The site on this WXG100 family type VII secretion target from Brevibacterium posed a problem of mixed chemistry. Along its helices, aliphatic and aromatic side chains lay among polar and charged ones, so a partner had to cover greasy surface without stranding groups that prefer water.

The target sequence was: MDTSFEIAIKEWMHIADTLRTHGHQTSNLQGVAWHSISADAFKRDVEARATDFHTAASLAERVSHALAVHGQAVEAVSKVVLGR

The starting binder, a helical miniprotein of 76 residues, was: MSKKQRKKDEKKIKKLEKKYKKEKNPTKKKMLKADIDFLKYFIAAYDASDPEEFLKIWDKISESQDIFLDAVKELA

In silico complex, binder last:
């Protein structure tokens, strides 16, 4: 597998991990909120943002997987074409 | 926020700041800046002294999150 594909695959998995961490940290802010903050509006906003990060993390993982599949395909073609 | 978690997050901010200074790709640089800003405001949210201050910090967190997600979409 090409070294540039390996780097990109790892970078996208790191991006996915970061997005997932942001989602968890965002959800945890509900534990800091005071009782005087409107529970429904703030809670809904926090939950929506956490969901966005988890959704984005899933997509980043799919990008990483697609890069891995593509890199394997390029390697296979290179072996046929170049006799490697 | 525990003292252990705060120290861990502060170490992460310093690591990210080093990466930010070296990063040449404008989109990756924007992503790193947003990540740093998020962590700084996340820590600040735990230090807020009243609900009004907390919600102002939450607005800054939300802004940094929008920038981070936008950078991810741009890279994809």
């Amino acid at each position: 597998m090409d070294t540039s594909f390996e780097i990109a695959i790892k970078e996208w998995m790191h991006i996915a991990d970061t997005l997932r961490t942001h989602g968890h940290q965002t959800s945890n802010l509900q534990g800091v909120a005071w009782h005087s903050i409107s529970a429904d509006a703030f809670k809904r906003d926090v939950e929506a943002r956490a969901t966005d990060f988890h959704t984005a993390a899933s997509l980043a993982e799919r990008v990483s997987h697609a890069l891995a599949v593509h890199g394997q395909a390029v390697e296979a073609v290179s072996k046929v074409v170049l006799g490697r | 926020m525990s003292k252990k978690q705060r120290k861990k997050d502060e170490k992460k901010i310093k690591k990210l700041e080093k990466k930010y200074k070296k990063e040449k790709n404008p989109t990756k640089k924007k992503m790193l800046k947003a990540d740093i800003d998020f962590l700084k405001y996340f820590i600040a949210a735990y230090d807020a002294s009243d609900p009004e201050e907390f919600l102002k910090i939450w607005d800054k967190i939300s802004e940094s999150q929008d920038i981070f997600l936008d950078a991810v979409k741009e890279l994809a």

All structures and binding outcomes described here were computed, and none was measured. Replacements were always made in the binder, and each candidate was built from the running best and compared with it.

The first candidate changed aspartate 50 to glutamate, proline 51 to valine and phenylalanine 68 to proline. Asp50 had grazed the target's Trp34, Pro51 had rested on Trp34 and Ile37, and Phe68 had covered Thr18, Leu19 and His22. With these replacements, binding was likely to be far poorer, and they were dropped. No reliable bound arrangement emerged. Proline within the binder's third helix may have disrupted it, although that change was never tested alone.

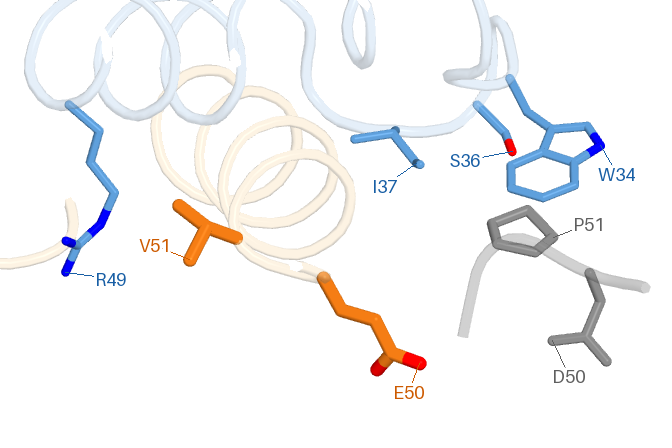
Proline 51 to valine and aspartate 50 to glutamate are overlaid on the earlier pose near Trp34, Ser36, Ile37 and Arg49, with old side chains gray, new ones orange and target residues blue. Throughout, dashed lines are the polar contacts of just the one model drawn; a bond that most other predictions lack is treated as absent in the text.

Next came proline 51 to aspartate alone, at the same contact with the target's Trp34 and Ile37. Introduced into the running best, it produced a predicted gain in binding and was kept. Asp51 lay against the target's Ser36 and Ile37. Aspartate often stabilizes the beginning of a helix, which may have helped here.

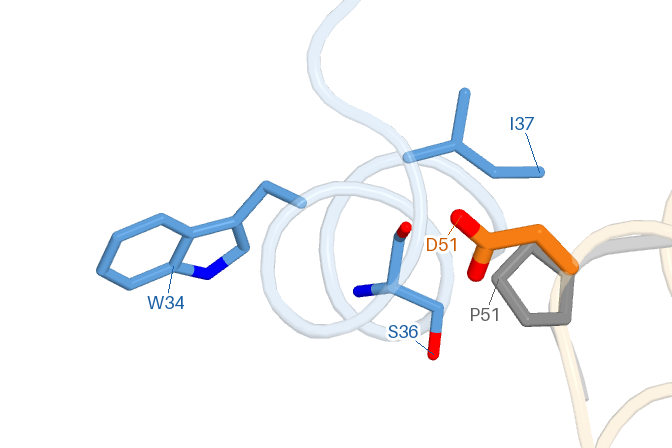
Proline 51 to aspartate is shown with the target's Trp34, Ser36 and Ile37.

Phenylalanine 42 to glutamine replaced a second-helix ring that lay on the target's Gln25 and Leu29. The modelled interaction was essentially unaffected, and Phe42 stayed. Glutamine touched only Gln25, suggesting that the contact with Leu29 was dispensable in this setting.

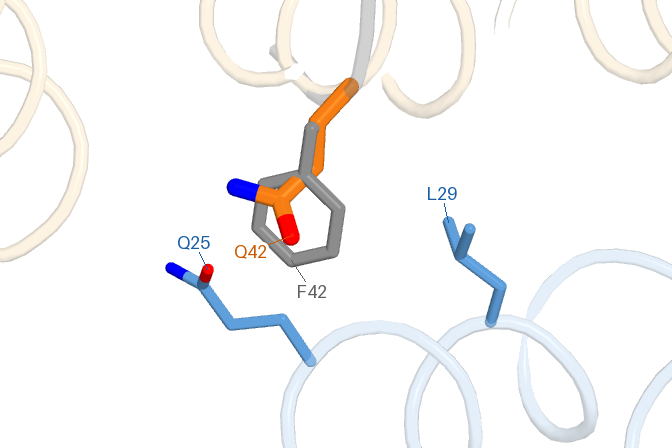
Phenylalanine 42 to glutamine is shown with the target's Gln25 and Leu29.

Another candidate combined methionine 31 to asparagine, aspartate 35 to glutamate, phenylalanine 38 to glycine and serine 62 to threonine. On the target, Met31 had touched Ile15, Phe38 had covered His22 and Gln25, and Asp35 and Ser62 had hydrogen-bonded to His22 and Arg49, respectively. Binding was expected to be poorer, and the set was discarded. Positions 31, 35 and 38 lost steady contact, while Thr62 merely leaned on Arg49. Stripping nonpolar surface from the second helix probably contributed.

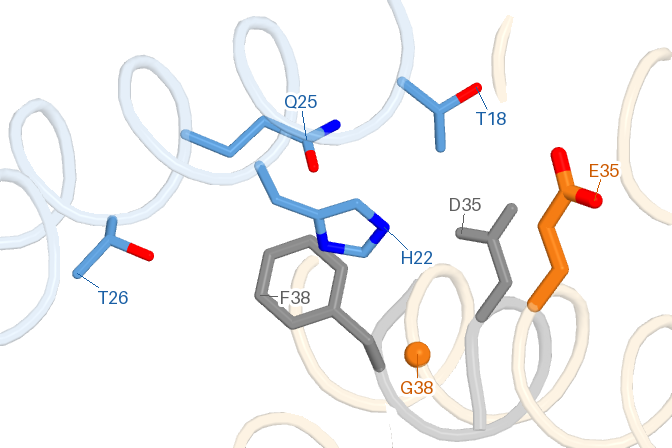
Phenylalanine 38 to glycine and aspartate 35 to glutamate appear beside the target's Thr18, His22, Gln25 and Thr26.

Phenylalanine 42 to tyrosine was then joined by leucine 55 to glutamate and phenylalanine 68 to methionine. The old residues had met the target at Gln25 and Leu29, at Ile37, and at Thr18, Leu19, His22 and Phe53, respectively. The trio produced a computed gain and entered the running best. Tyr42 kept the ring's contacts and added a hydrogen bond to the target's Asn28, Glu55 still touched Ile37, and Met68 settled on Leu19 and Phe53. The new hydroxyl or the flexible methionine could have helped, but their effects were not separated.

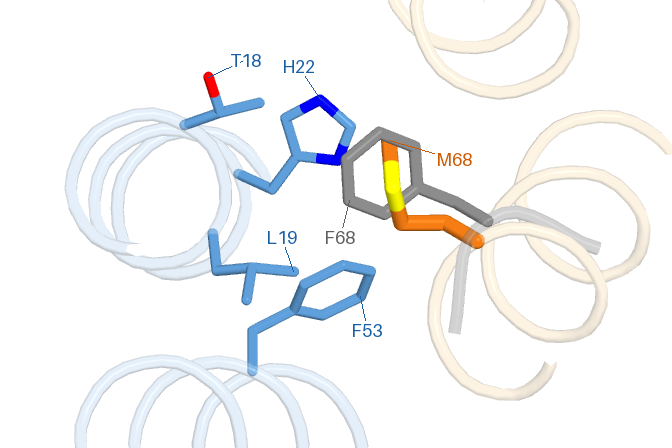
Phenylalanine 68 to methionine is shown among the target's Thr18, Leu19, His22 and Phe53.

Glutamine 65 to glutamate charged a side chain that hydrogen-bonded to the target's Thr26 and Arg49 and rested on Phe53. The predicted interaction suffered, so glutamine remained. Glu65 kept the Thr26 bond and formed a salt bridge with Arg49, while the binder's Tyr42 lost its bond to Asn28. The ion pair perhaps failed to repay the cost of removing water from a carboxylate beside an aromatic ring.

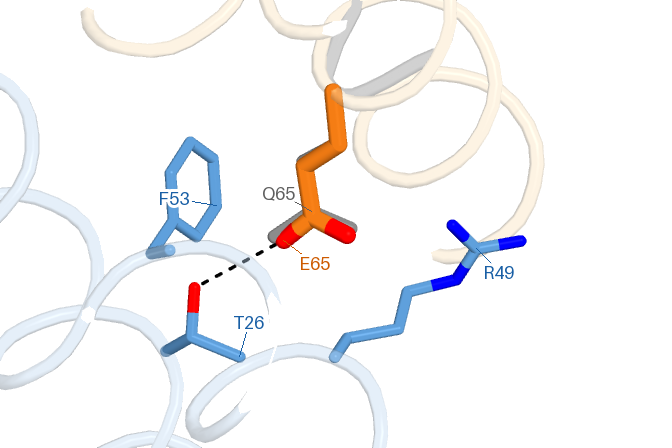
Glutamine 65 to glutamate is shown with the target's Thr26, Arg49 and Phe53.

The next candidate carried aspartate 9 to glutamate, tyrosine 46 to phenylalanine, glutamate 55 to glutamine and alanine 76 to valine. Asp9 had barely reached the target's Gln25, while the others had touched Val32, Ile37 and Trp12, respectively. Binding was likely to be comparable, and none was adopted. Glu9 hydrogen-bonded to Gln25, Phe46 stayed on Val32, and Val76 added Val63, but Gln55 lost steady contact. These changes may have been minor or may have cancelled.

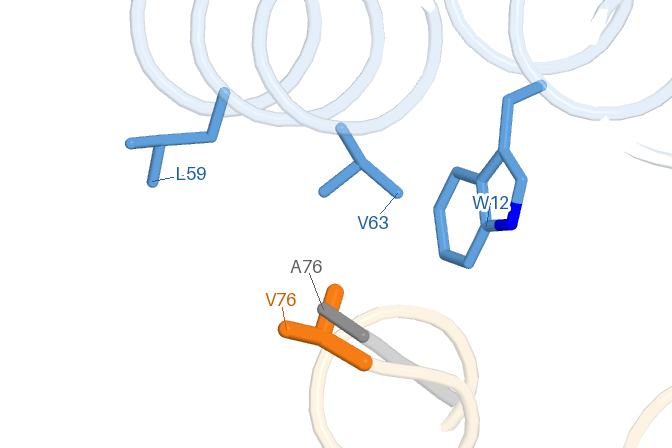
Alanine 76 to valine appears beside the target's Trp12, Leu59 and Val63.

Tyrosine 42 to tryptophan came with glutamine 65 to asparagine and leucine 75 to phenylalanine. Tyr42 had engaged the target's Gln25, Asn28 and Leu29, Gln65 had engaged Thr26, Arg49 and Phe53, and Leu75 had touched Trp12. Together they produced a large predicted loss and were rejected. Trp42 traded the Asn28 bond for one to the Gln25 backbone, Phe75 added Ile15, and Asn65 retained only Phe53. The shorter amide's lost hydrogen bonds were a plausible cause, though the larger rings could have shared the blame.

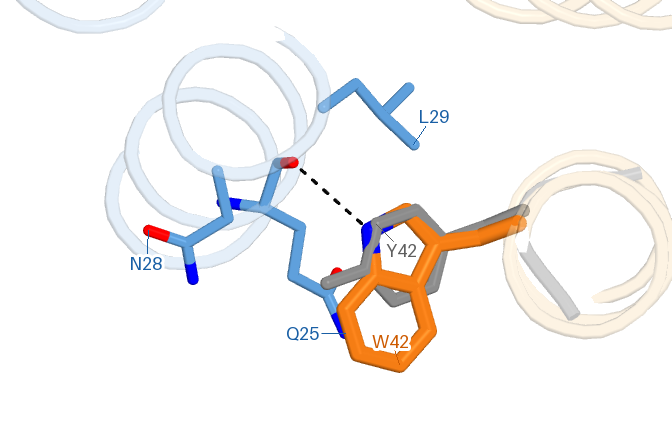
Tyrosine 42 to tryptophan is shown with the target's Gln25, Asn28 and Leu29.

Aspartate 9 to glutamate returned alongside lysine 30 to arginine, phenylalanine 38 to tyrosine and serine 62 to alanine. Asp9 and Ser62 had only brushed the target's Gln25 and Arg49, Lys30 had no steady partner, and Phe38 had covered His22 and Gln25. The modelled interaction benefited, and all four were carried forward. Glu9 and Tyr38 hydrogen-bonded to Gln25, the Ala62 backbone bonded to Arg49, and Arg30 remained unengaged. The binder's Trp58 also regained a bond to the target's Asp45, while Tyr42 lost its bond to Asn28. A better polar fit may have helped, but no single replacement could be credited.

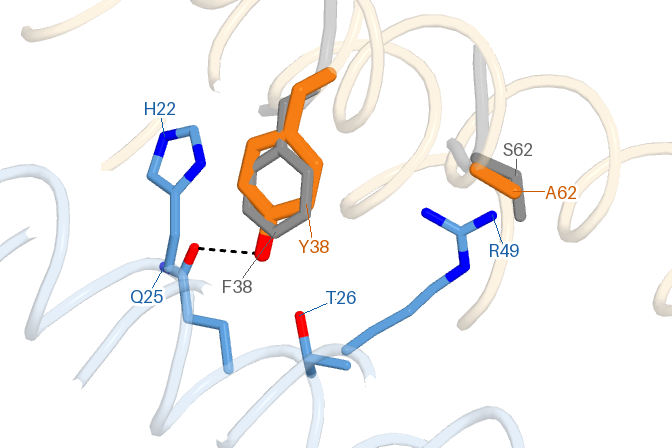
Phenylalanine 38 to tyrosine and serine 62 to alanine appear with the target's His22, Gln25, Thr26 and Arg49.

Asparagine 25 to aspartate altered a binder loop residue with no steady target contact. Binding was expected to be comparable, and asparagine stayed. The aspartate found no partner either, presumably lying too far away to matter.

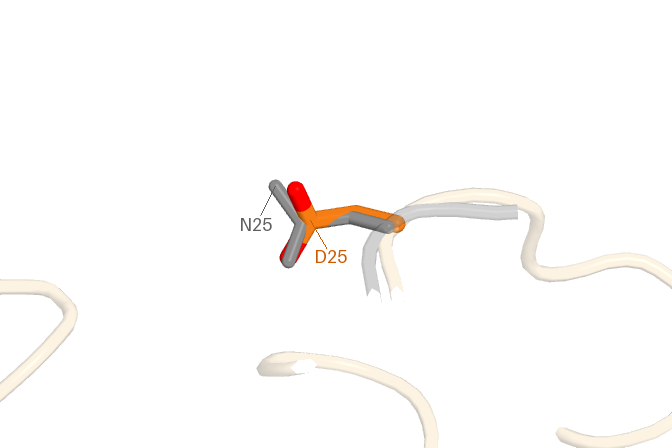
Asparagine 25 to aspartate is shown, with no target residue near enough to draw.

Glutamine 5 to glutamate changed a first-helix residue that also lacked a steady partner. It produced no net change in predicted binding and was not kept. Glu5 likewise stayed clear of the target, probably leaving its charge in water.

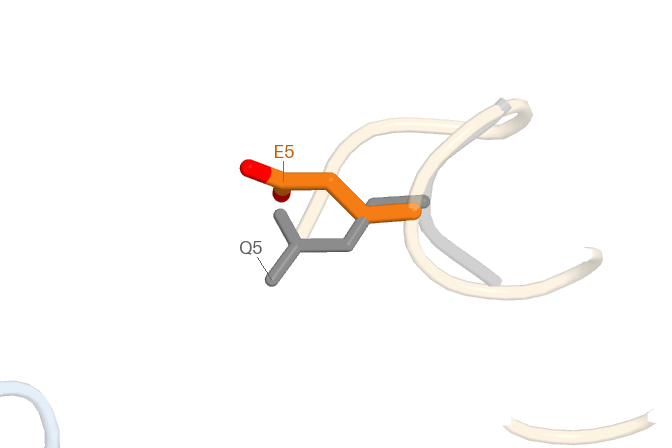
Glutamine 5 to glutamate is shown, with no target residue within drawing range.

Lysine 19 to histidine replaced a side chain that grazed the target's His14. The computed interaction was about the same, and lysine remained. Histidine made no steady contact, so the original touch apparently counted for little.

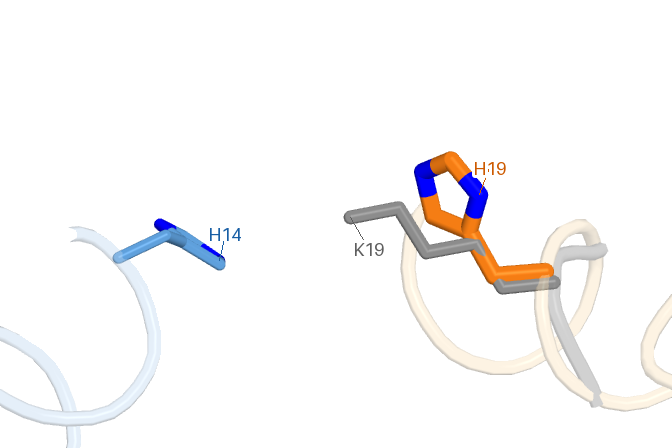
Lysine 19 to histidine appears near the target's His14.

Tyrosine 38 to phenylalanine removed the hydroxyl from a ring that covered the target's His22 and Gln25 and hydrogen-bonded to the latter. Binding was likely to be comparable, and tyrosine was retained. Phenylalanine preserved the packing without the bond, suggesting that the hydroxyl added little at this stage.

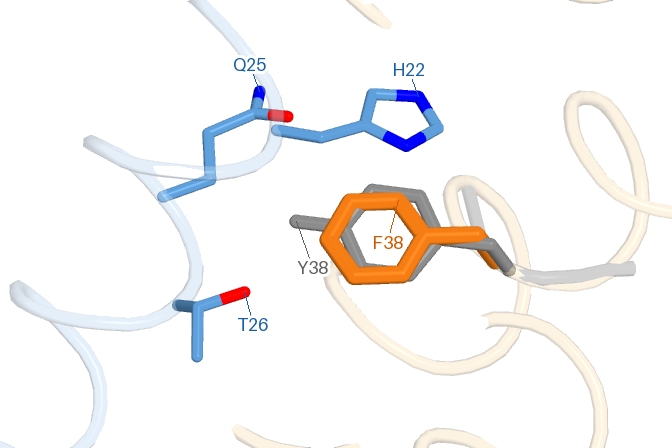
Tyrosine 38 to phenylalanine is shown with the target's His22, Gln25 and Thr26.

Valine 72 to tyrosine enlarged a third-helix residue seated on the target's Leu19. It produced a large loss in predicted binding and was discarded. Tyr72 reached Trp12, Leu19, Ala56 and Ala60 and hydrogen-bonded to the Ala56 backbone. However, the binder's Met31, Leu69 and Ala76 lost their contacts with the target's Ile15, Asp52 and Leu59, respectively. The ring seemed to act as a wedge, gaining contacts at its neighbours' expense.

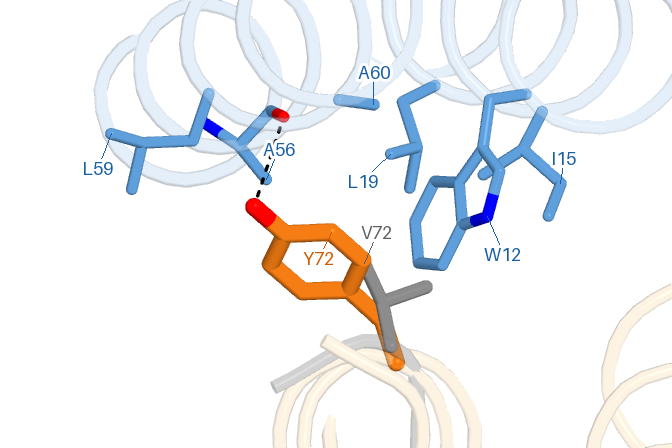
Valine 72 to tyrosine is shown among the target's Trp12, Ile15, Leu19, Ala56, Leu59 and Ala60.

Tyrosine 42 to lysine revisited the ring lying on the target's Gln25 and Leu29. The modelled interaction suffered, and tyrosine stayed. Lys42 hydrogen-bonded to Gln25 but left Leu29, while the binder's Glu9 lost its bond to Gln25 and Trp58 lost contact with Thr26. Because glutamine had earlier given up Leu29 harmlessly, the charge or the disturbed neighbours offered a likelier explanation.

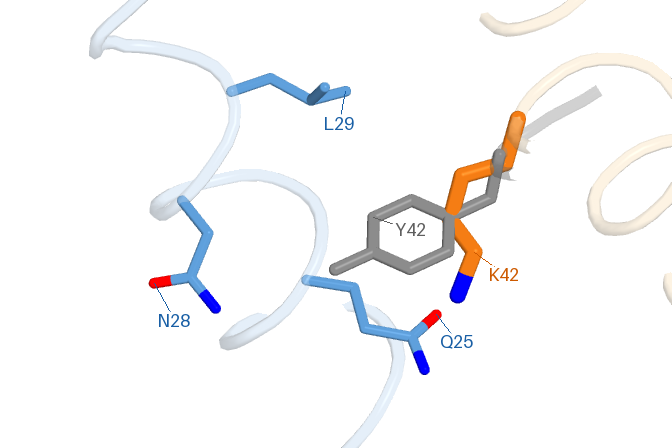
Tyrosine 42 to lysine appears with the target's Gln25, Asn28 and Leu29.

Aspartate 35 to glycine removed a side chain that hydrogen-bonded to the target's His22. Binding was predicted to be better, and the replacement was kept. Gly35 made no steady contact, but the binder's Tyr38 exchanged its Gln25 bond for bonds to the Thr26 side chain and the backbones of His22 and Thr26, while Gln65 released Thr26. Removing the carboxylate may have let the ring settle closer to the target helix.

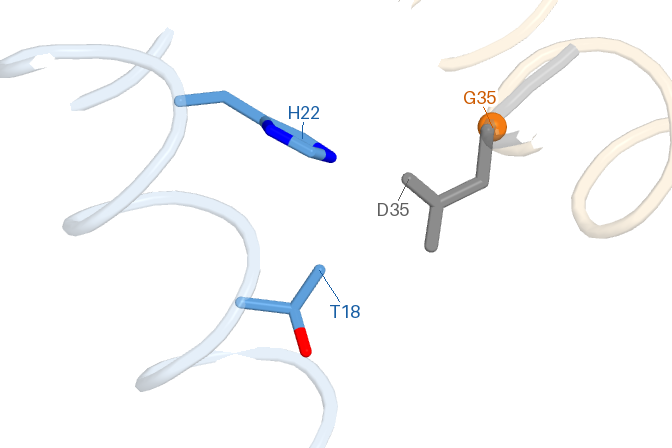
Aspartate 35 to glycine is shown beside the target's Thr18 and His22.

A further candidate combined tyrosine 46 to serine, alanine 62 to glutamine and glutamine 65 to leucine. Tyr46 had covered the target's Leu29 and Val32, Ala62 and Gln65 had both hydrogen-bonded to Arg49, and Gln65 had also touched Phe53. The set produced a computed loss and was dropped. Ser46 scarcely reached its partners, and Gln62 and Leu65 kept the packing without the hydrogen bonds. Either the lost nonpolar cover or the lost bonds could have been responsible.

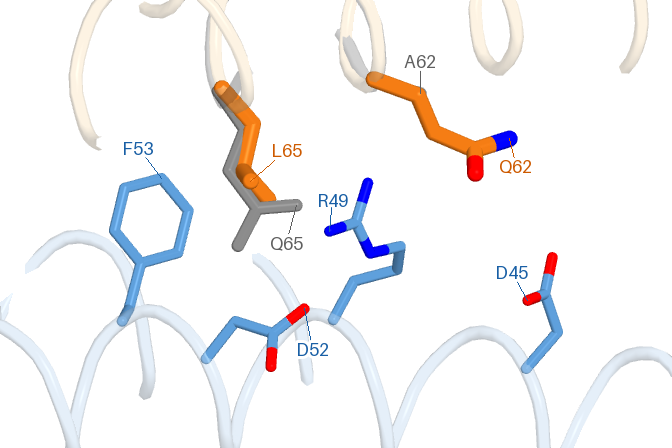
Glutamine 65 to leucine and alanine 62 to glutamine appear with the target's Asp45, Arg49, Asp52 and Phe53.

The best design overall was therefore the candidate that introduced Gly35, which also carried Glu9, Arg30, Tyr38, Tyr42, Asp51, Glu55, Ala62 and Met68. It was predicted to bind far better than the starting design, with a confidently modelled interface.

Its sequence was: MSKKQRKKEEKKIKKLEKKYKKEKNPTKKRMLKAGIDYLKYYIAAYDASDDEEFEKIWDKIAESQDIMLDAVKELA

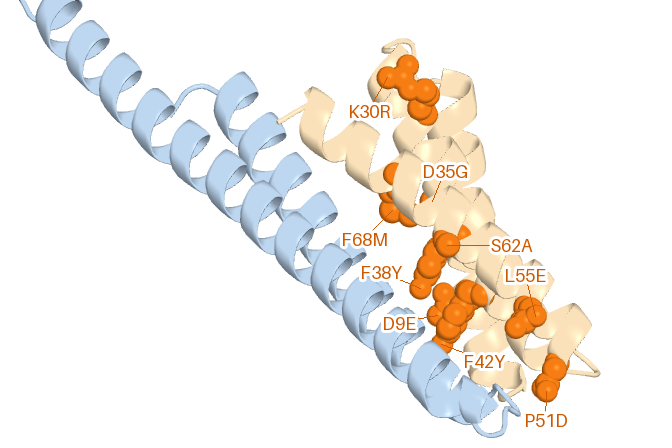
The final complex is shown with the target pale blue, the binder pale orange and side chains that differ from the start as orange spheres.

The predictions favored a binder that laid aromatic rings along the target helices: Tyr38 against His22, Gln25 and Thr26, Tyr42 against Gln25 and Leu29, and Tyr46 against Leu29 and Val32. Phenylalanine had served comparably at position 38, and position 42 had tolerated a neutral amide. The binder's Phe54 and Trp58, never varied, covered the region around the target's Val32, Phe42 and Val46. Around the target's Arg49, the favored arrangement was a small Ala62, a neutral, hydrogen-bonding Gln65 and a salt bridge from Asp66. Nonpolar Met68, Leu69, Val72 and Leu75 continued the interface over the target's Phe53, Leu19 and Trp12.

The predictions also preferred glycine to aspartate at binder position 35, and aspartate to proline at 51. They disfavored a bulky ring at 72, lysine at 42, glutamate at 65 and, less certainly, proline in the middle of the third helix. An added hydrogen bond or salt bridge was no assurance of better predicted binding when it came at the expense of neighbouring contacts.